Student: The target is 4-carboxymuconolactone decarboxylase from Lysinibacillus.

Target sequence: MIFAYGDIYSRPGLDAKKRALVVITAVVTQGATPQTKTHITRGLHAGLTPIEIVEALLQLVPYIGFPRVQNALTIAQQVFQEKQLMVK

Starting binder: MSKAERIEAIYALAYVVIIEAARNGWDIKTAQREFKRRVKQLLRDDDGDDDDDDEDAVRQLLQLINLVVNVREVDRKKKKKQ

Modelled complex:
């Protein structure tokens, strides 16, 4: 499985920021809390801004409902605070 | 309206306020005050009793408004320093 995951992330045609948004969407839809924190963190490292992450999560409300999106936003807020990307 | 419809309406108000805050450049306090005002009007028109779920929803949505407006302010400051 090592070569399958590495090969997917390195494929041309979709940049790292867009790939990160796809993965964040997938783990949030599944309700996978530990993976949500991991992939929001990786998304920031790939160059996503906090605004981009928040807007992507808000986009999910019509499709997966407020409870899962609210949980994901709480996780995002925690990550942003840990990285000092927002003012409390 | 039903409890579920009332909660959805409260959530919809938060989205409207977030959009207006971005359009009008509202700070966090202004956005949160406007959200509370609209929720109060909604609940008065519904003539319902206080409900713990309504209070929980309002609390959570105030945090959402803070998050969204906050990250915009941080982003705006970074662009000015370019």
């Amino acid at each position: 499985m090592i070569f399958a995951y590495g090969d997917i992330y390195s494929r041309p045609g979709l940049d790292a920021k867009k790939r990160a948004l796809v993965v964040i969407t997938a783990v949030v839809t599944q309700g996978a809390t530990p993976q949500t924190k991991t992939h929001i963190t990786r998304g920031l490292h790939a160059g996503l801004t906090p605004i981009e992450i928040v807007e992507a999560l808000l986009q999910l409300v019509p499709y997966i409902g407020f409870p899962r999106v609210q949980n994901a936003l709480t996780i995002a807020q925690q990550v942003f605070q840990e990285k000092q990307l927002m003012v409390k | 309206m039903s409890k579920a419809e009332r909660i959805e309406a409260i959530y919809a108000l938060a989205y409207v306020v977030i959009i207006e805050a971005a359009r009008n450049g509202w700070d966090i306090k202004t956005a949160q005050r406007e959200f509370k005002r609209r929720v109060k009007q909604l609940l008065r028109d519904d003539d319902g009793d206080d409900d713990d779920d309504d209070e929980d929803a309002v609390r959570q949505l105030l945090q959402l408004i803070n998050l969204v407006v906050n990250v915009r302010e941080v982003d705006r400051k970074k662009k000015k320093k370019q």

Tutor: All structures and effects here come from computed assessments of the interface, with no experimental measurement.

Student: What does L67F do to the binder?

Tutor: It ranks far better and becomes the current lead. On the binder's third helix, L67 lies against the target's V54, L73, Q77, F80 and M86. Phenylalanine keeps those neighbours and also reaches A76, so its larger ring probably fills this mostly hydrophobic pocket more completely.

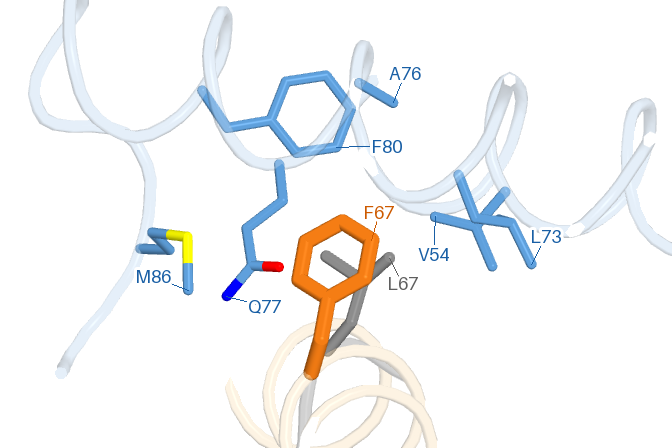
L67F is shown with target residues V54, L73, A76, Q77, F80 and M86, with the old side chain gray, the new one orange and the target blue. In every panel, a dashed line is a polar contact in that particular model; the text counts only contacts that most of the models share.

Student: And Q60G+L61H+V74Q, all on that helix?

Tutor: This mutant scores below the current lead. G60 loses a faint contact with the target's Q70, while H61 stays against its F66 and hydrogen-bonds to Q70. Q74 adds contact with the target's M86 and a hydrogen bond to the backbone of V87. The new bonds bring no net gain, and the contacts don't reveal why.

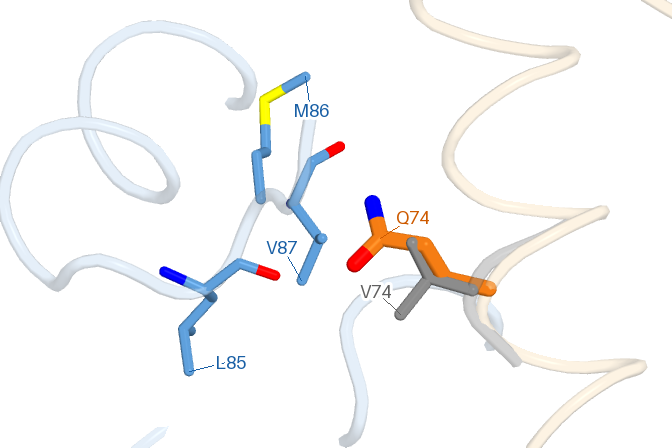
V74Q is shown beside the target's L85, M86 and V87.

Student: How about L61R+V74P+D75E?

Tutor: It is predicted to bind far worse. R61 gives up the target's F66 for a hydrogen bond to Q70, P74 loses hold of V87, and E75 only grazes I51. Proline may also distort the helix, though the mutations can't be judged separately.

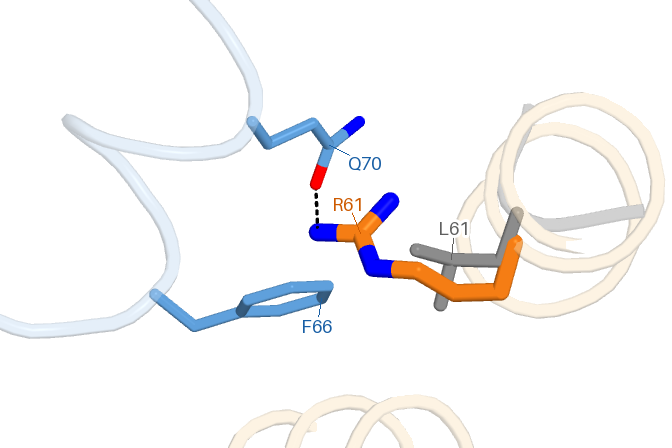
L61R is shown with the target's F66 and Q70.

Student: What happens with I18F+F67V+D75W?

Tutor: It ranks far worse, with no reliable placement on the target. Valine may underfill the pocket around binder position 67. Bulky rings could also crowd the target's L58, which meets I18 on the first helix, and its I51, which meets D75.

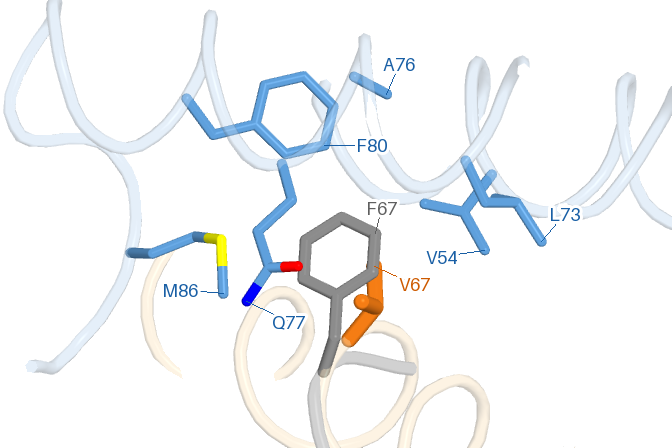
F67V is shown with the target's V54, L73, A76, Q77, F80 and M86.

Student: And Q60G+L64I+V74Q?

Tutor: This scores above the current lead and replaces it. I64 keeps leucine's contacts with the target's Q70 and L73 but leaves F66, which the binder's I18 now reaches. The binder's Y11 gains a hydrogen bond to Q70, Q74 bonds to the target's V87 backbone in place of the binder's N70, and G60 hardly touches the target. Q60G and V74Q also accompanied L61H, so the difference between these mutants lies in having I64, keeping L61, or both.

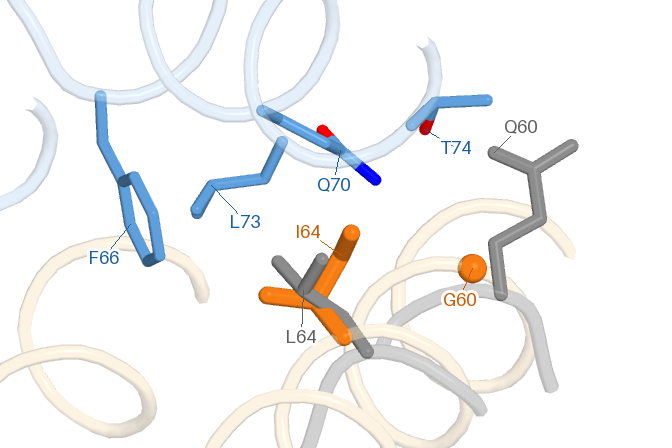
L64I and Q60G are shown near the target's F66, Q70, L73 and T74.

Student: What about I64Q?

Tutor: It ranks worse. Glutamine still meets the target's Q70 and L73, and adds hydrogen bonds to T74 and the Q70 backbone. However, the binder's Y15 loses its bond to the target's L58 backbone, and I18 leaves F66. Burying a polar group beside L73 may cost more than the new bonds repay.

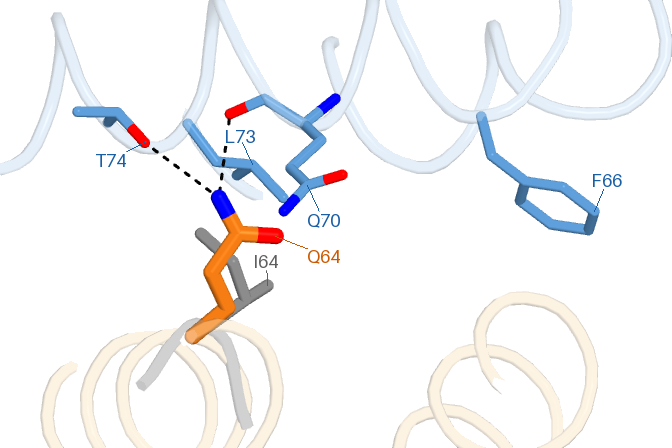
I64Q is shown with the target's F66, Q70, L73 and T74.

Student: Does L43Y matter?

Tutor: It scores about level, so the current lead stays. The position is on the binder's second helix, where neither side chain makes lasting contact with the target.

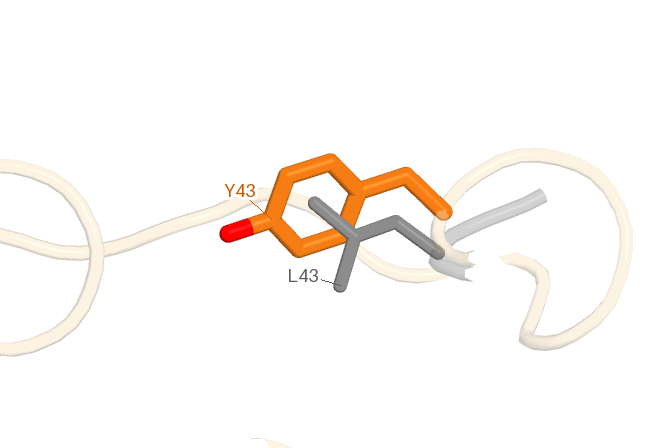
L43Y is shown with no target residue near enough to draw.

Student: How does Y11G+Y15H+N24E fare on the first helix?

Tutor: It ranks about the same and isn't kept. G11 sheds tyrosine's contacts with the target's P67 and Q70 and just brushes F66. H15 loses the bond to the L58 backbone but still rests on the target's V61 and F66, while position 24 stays off the interface. Y11 seems dispensable here, perhaps because the binder's L61, I64 and N70 pick up contacts.

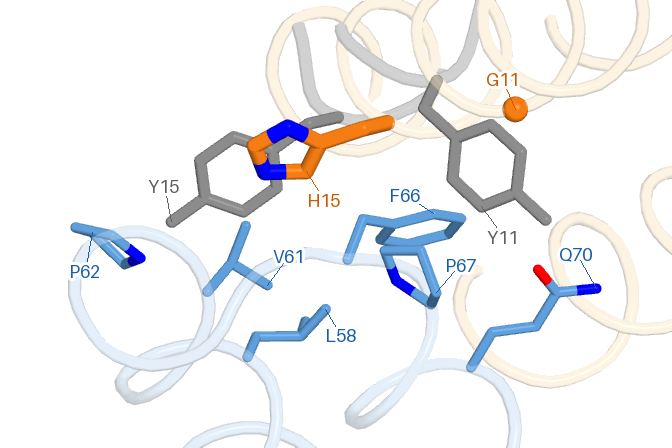
Y15H and Y11G are shown with the target's L58, V61, P62, F66, P67 and Q70.

Student: And A14D+I64L+R72Q?

Tutor: That one scores below the current lead. D14 presses a charge against the target's F66, which alanine only skimmed, and L64 regains contact with that ring. Q72 loses arginine's salt bridge to the target's E55 and most of its contact with I51. Either the charge or the lost packing could hurt, as could the return to leucine.

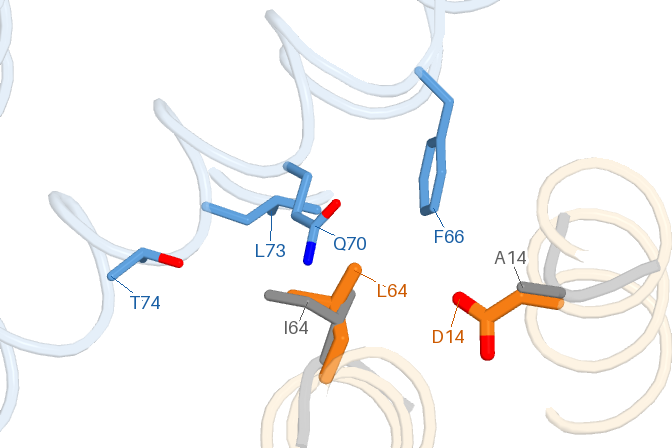
I64L and A14D are shown near the target's F66, Q70, L73 and T74.

Student: What comes of Y15F+L61G+F67Q?

Tutor: It is predicted to bind far worse, and no dependable complex emerges. F15 lacks the hydroxyl for bonding to the target's L58 backbone, G61 has no side chain to cover F66, and Q67 brings an amide into the hydrophobic pocket. Any of these might contribute.

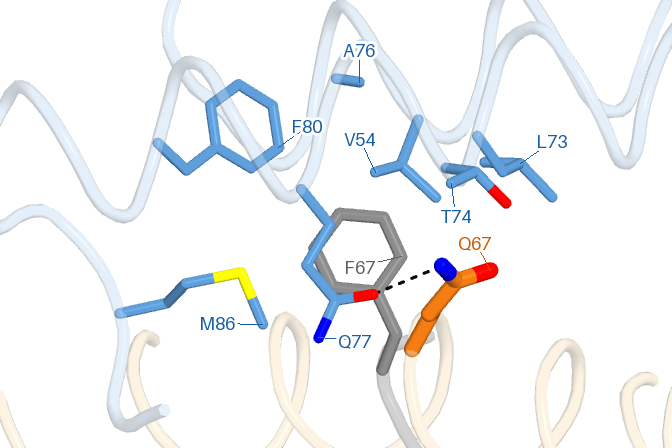
F67Q is shown with the target's V54, L73, T74, A76, Q77, F80 and M86.

Student: And Y15N alone?

Tutor: It ranks far worse. Asparagine still touches the target's F66 but loses V61 and the bond to the L58 backbone. Histidine also lacked that bond and was tolerated in its combination, so a ring spanning V61 and F66 is probably what counts.

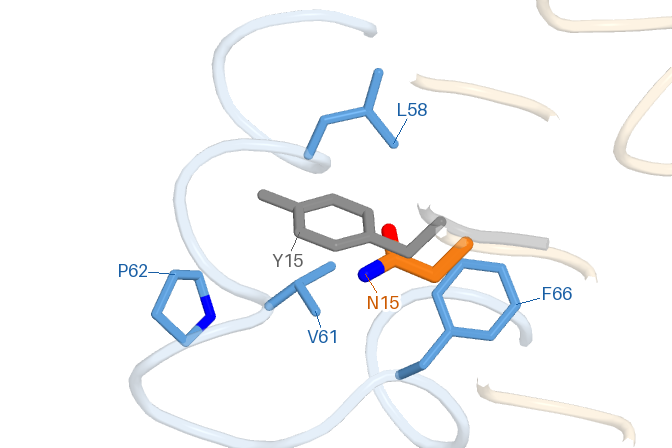
Y15N is shown with the target's L58, V61, P62 and F66.

Student: What about L61Q+V68E+R72D?

Tutor: It scores far below the current lead, without a trustworthy binding position. Q61 puts a polar group where leucine met the target's F66, and E68 puts a charge where valine met V54 and L73. D72 replaces the salt bridge to the target's E55 with likely repulsion.

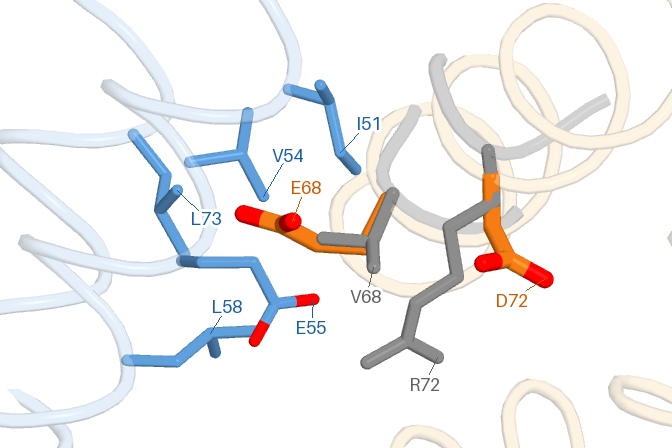
V68E and R72D, laid onto the earlier design's pose, are shown with the target's I51, V54, E55, L58 and L73.

Student: How does V68W do?

Tutor: It ranks far worse. Tryptophan keeps the target's V54, leaves L73, reaches L58 and hydrogen-bonds to E55. Meanwhile, the binder's Y11 and Y15 lose their hydrogen bonds to the target. The ring seems too big for this spot and may displace the first helix.

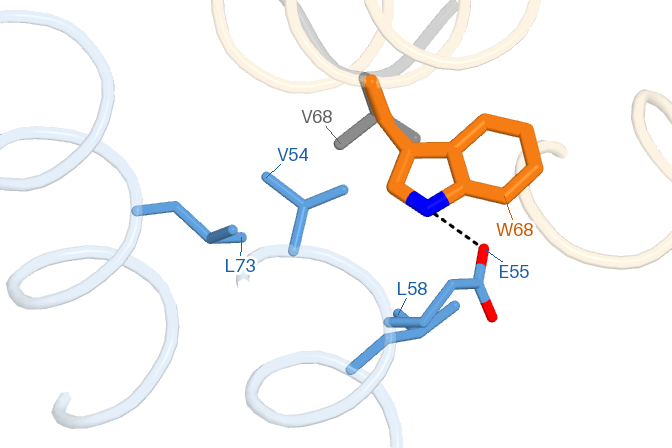
V68W is shown with the target's V54, E55, L58 and L73.

Student: And Y11F+R72K+Q74R?

Tutor: It is predicted to bind far worse. F11 keeps the target's F66 and P67 but loses Q70, and K72 preserves both the I51 contact and the E55 salt bridge. R74 leaves the target's V87 and bonds to the L85 backbone. These modest shifts don't explain so large a drop, especially as losing Y11 was tolerated before.

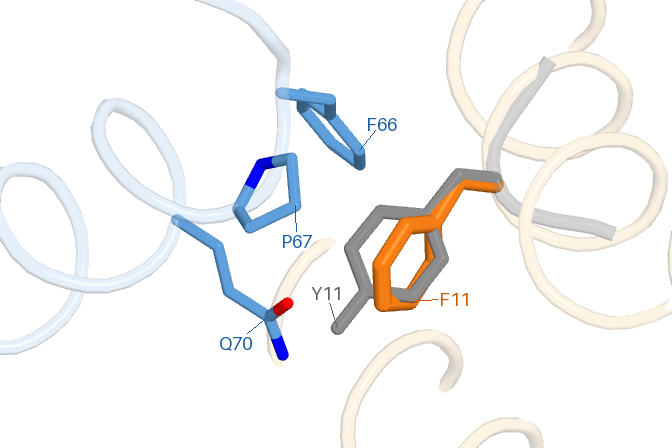
Y11F is shown with the target's F66, P67 and Q70.

Student: What does Y15L+F67W+D75F give?

Tutor: It scores far below the current lead and finds no convincing fit. L15 removes the ring lying over the target's V61 and F66, W67 may overfill the pocket, and F75 adds bulk beside I51. Their individual effects remain unknown.

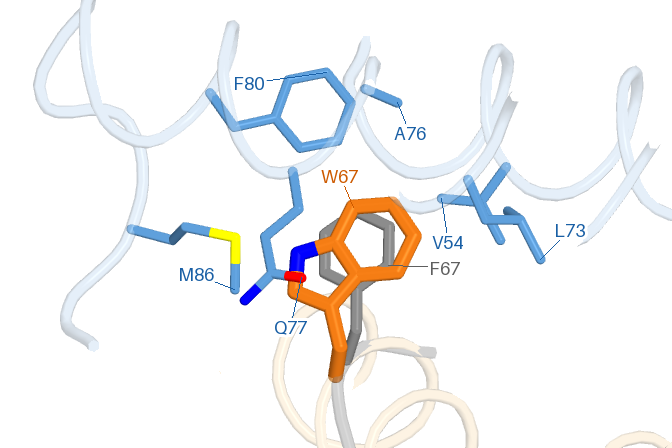
F67W is shown with the target's V54, L73, A76, Q77, F80 and M86.

Student: And V68T?

Tutor: The ranking hardly moves, and the current lead stays. Threonine keeps the target's V54 but lets go of L73. It has nearly valine's shape, which suggests that size matters more here than being strictly nonpolar.

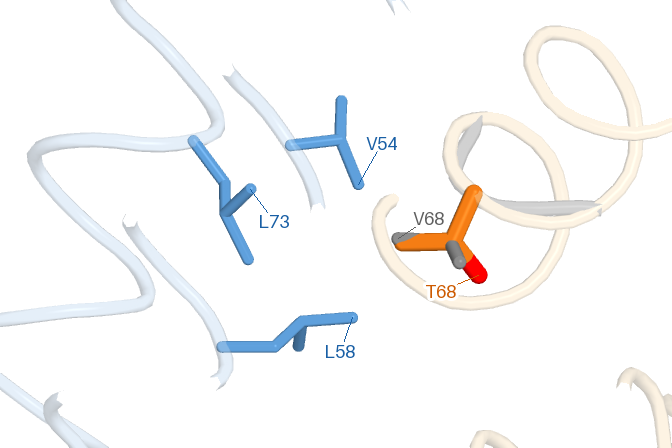
V68T is shown with the target's V54, L58 and L73.

Student: What about I64V?

Tutor: It scores about even and isn't carried forward. Valine keeps the target's Q70 and trades L73 for F66. Like isoleucine, it is hydrophobic and branched next to the backbone, which may be enough here.

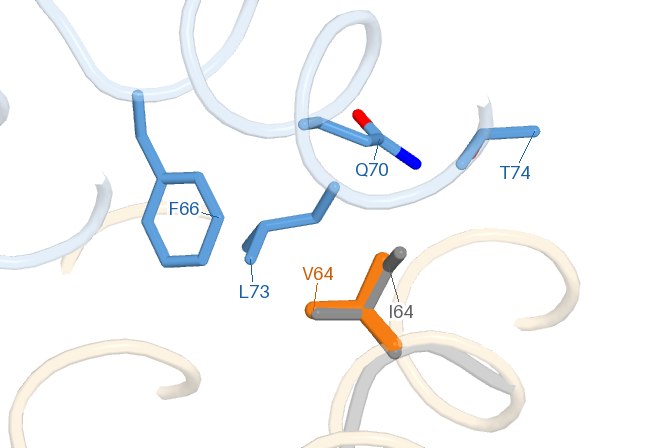
I64V is shown with the target's F66, Q70, L73 and T74.

Student: How does Y11G+D54M+R72F compare?

Tutor: It ranks better and becomes the current lead. F72 gives up the salt bridge to the target's E55, keeps I51 and gains L58. G11 again only brushes the target's F66, the binder's I64 reaches T74, and its position 54 stays out of contact. Covering I51 and L58 with a ring is a plausible source of the gain, but no mutant isolates it.

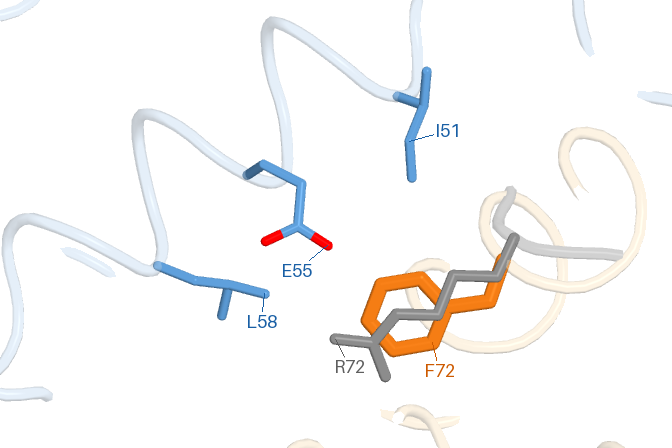
R72F is shown with the target's I51, E55 and L58.

Student: Which design is best overall?

Tutor: That last one, carrying Y11G+D54M+Q60G+L64I+L67F+R72F+V74Q. It is predicted to bind far better than the start, with a confidently modelled interface.

Final binder: MSKAERIEAIGALAYVVIIEAARNGWDIKTAQREFKRRVKQLLRDDDGDDDDDMEDAVRGLLQIINFVVNVFEQDRKKKKKQ

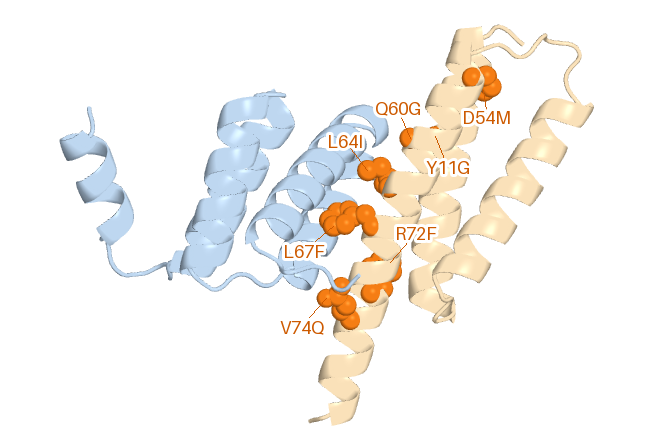
The final complex is shown with the target pale blue, the binder pale orange and the side chains that differ from the start as orange spheres.

Student: So what does this target want from a binder?

Tutor: The predictions favor well-fitted hydrophobic packing from the third helix, supported by the first. The clearest gain is phenylalanine at binder position 67, in the pocket lined by the target's V54, L73, A76, Q77, F80 and M86. They also favor a ring at binder position 15 over the target's V61 and F66, isoleucine or valine at 64, and a small branched residue at 68 against the target's V54.

With less certainty, they favor leucine at binder position 61 against the target's F66, and phenylalanine at 72 across I51 and L58. The binder's V71 also lies against the target's P50, I51 and V54, but is never varied. Neither Y11 nor the salt bridge to the target's E55 appears essential.

The predictions argue against asparagine at binder position 15, glutamine at 64 and tryptophan at 68. Charges against hydrophobic patches, proline at 74 and replacements for F67 all appear in poorer combinations. Extra hydrogen bonds don't seem to make up for disturbed packing.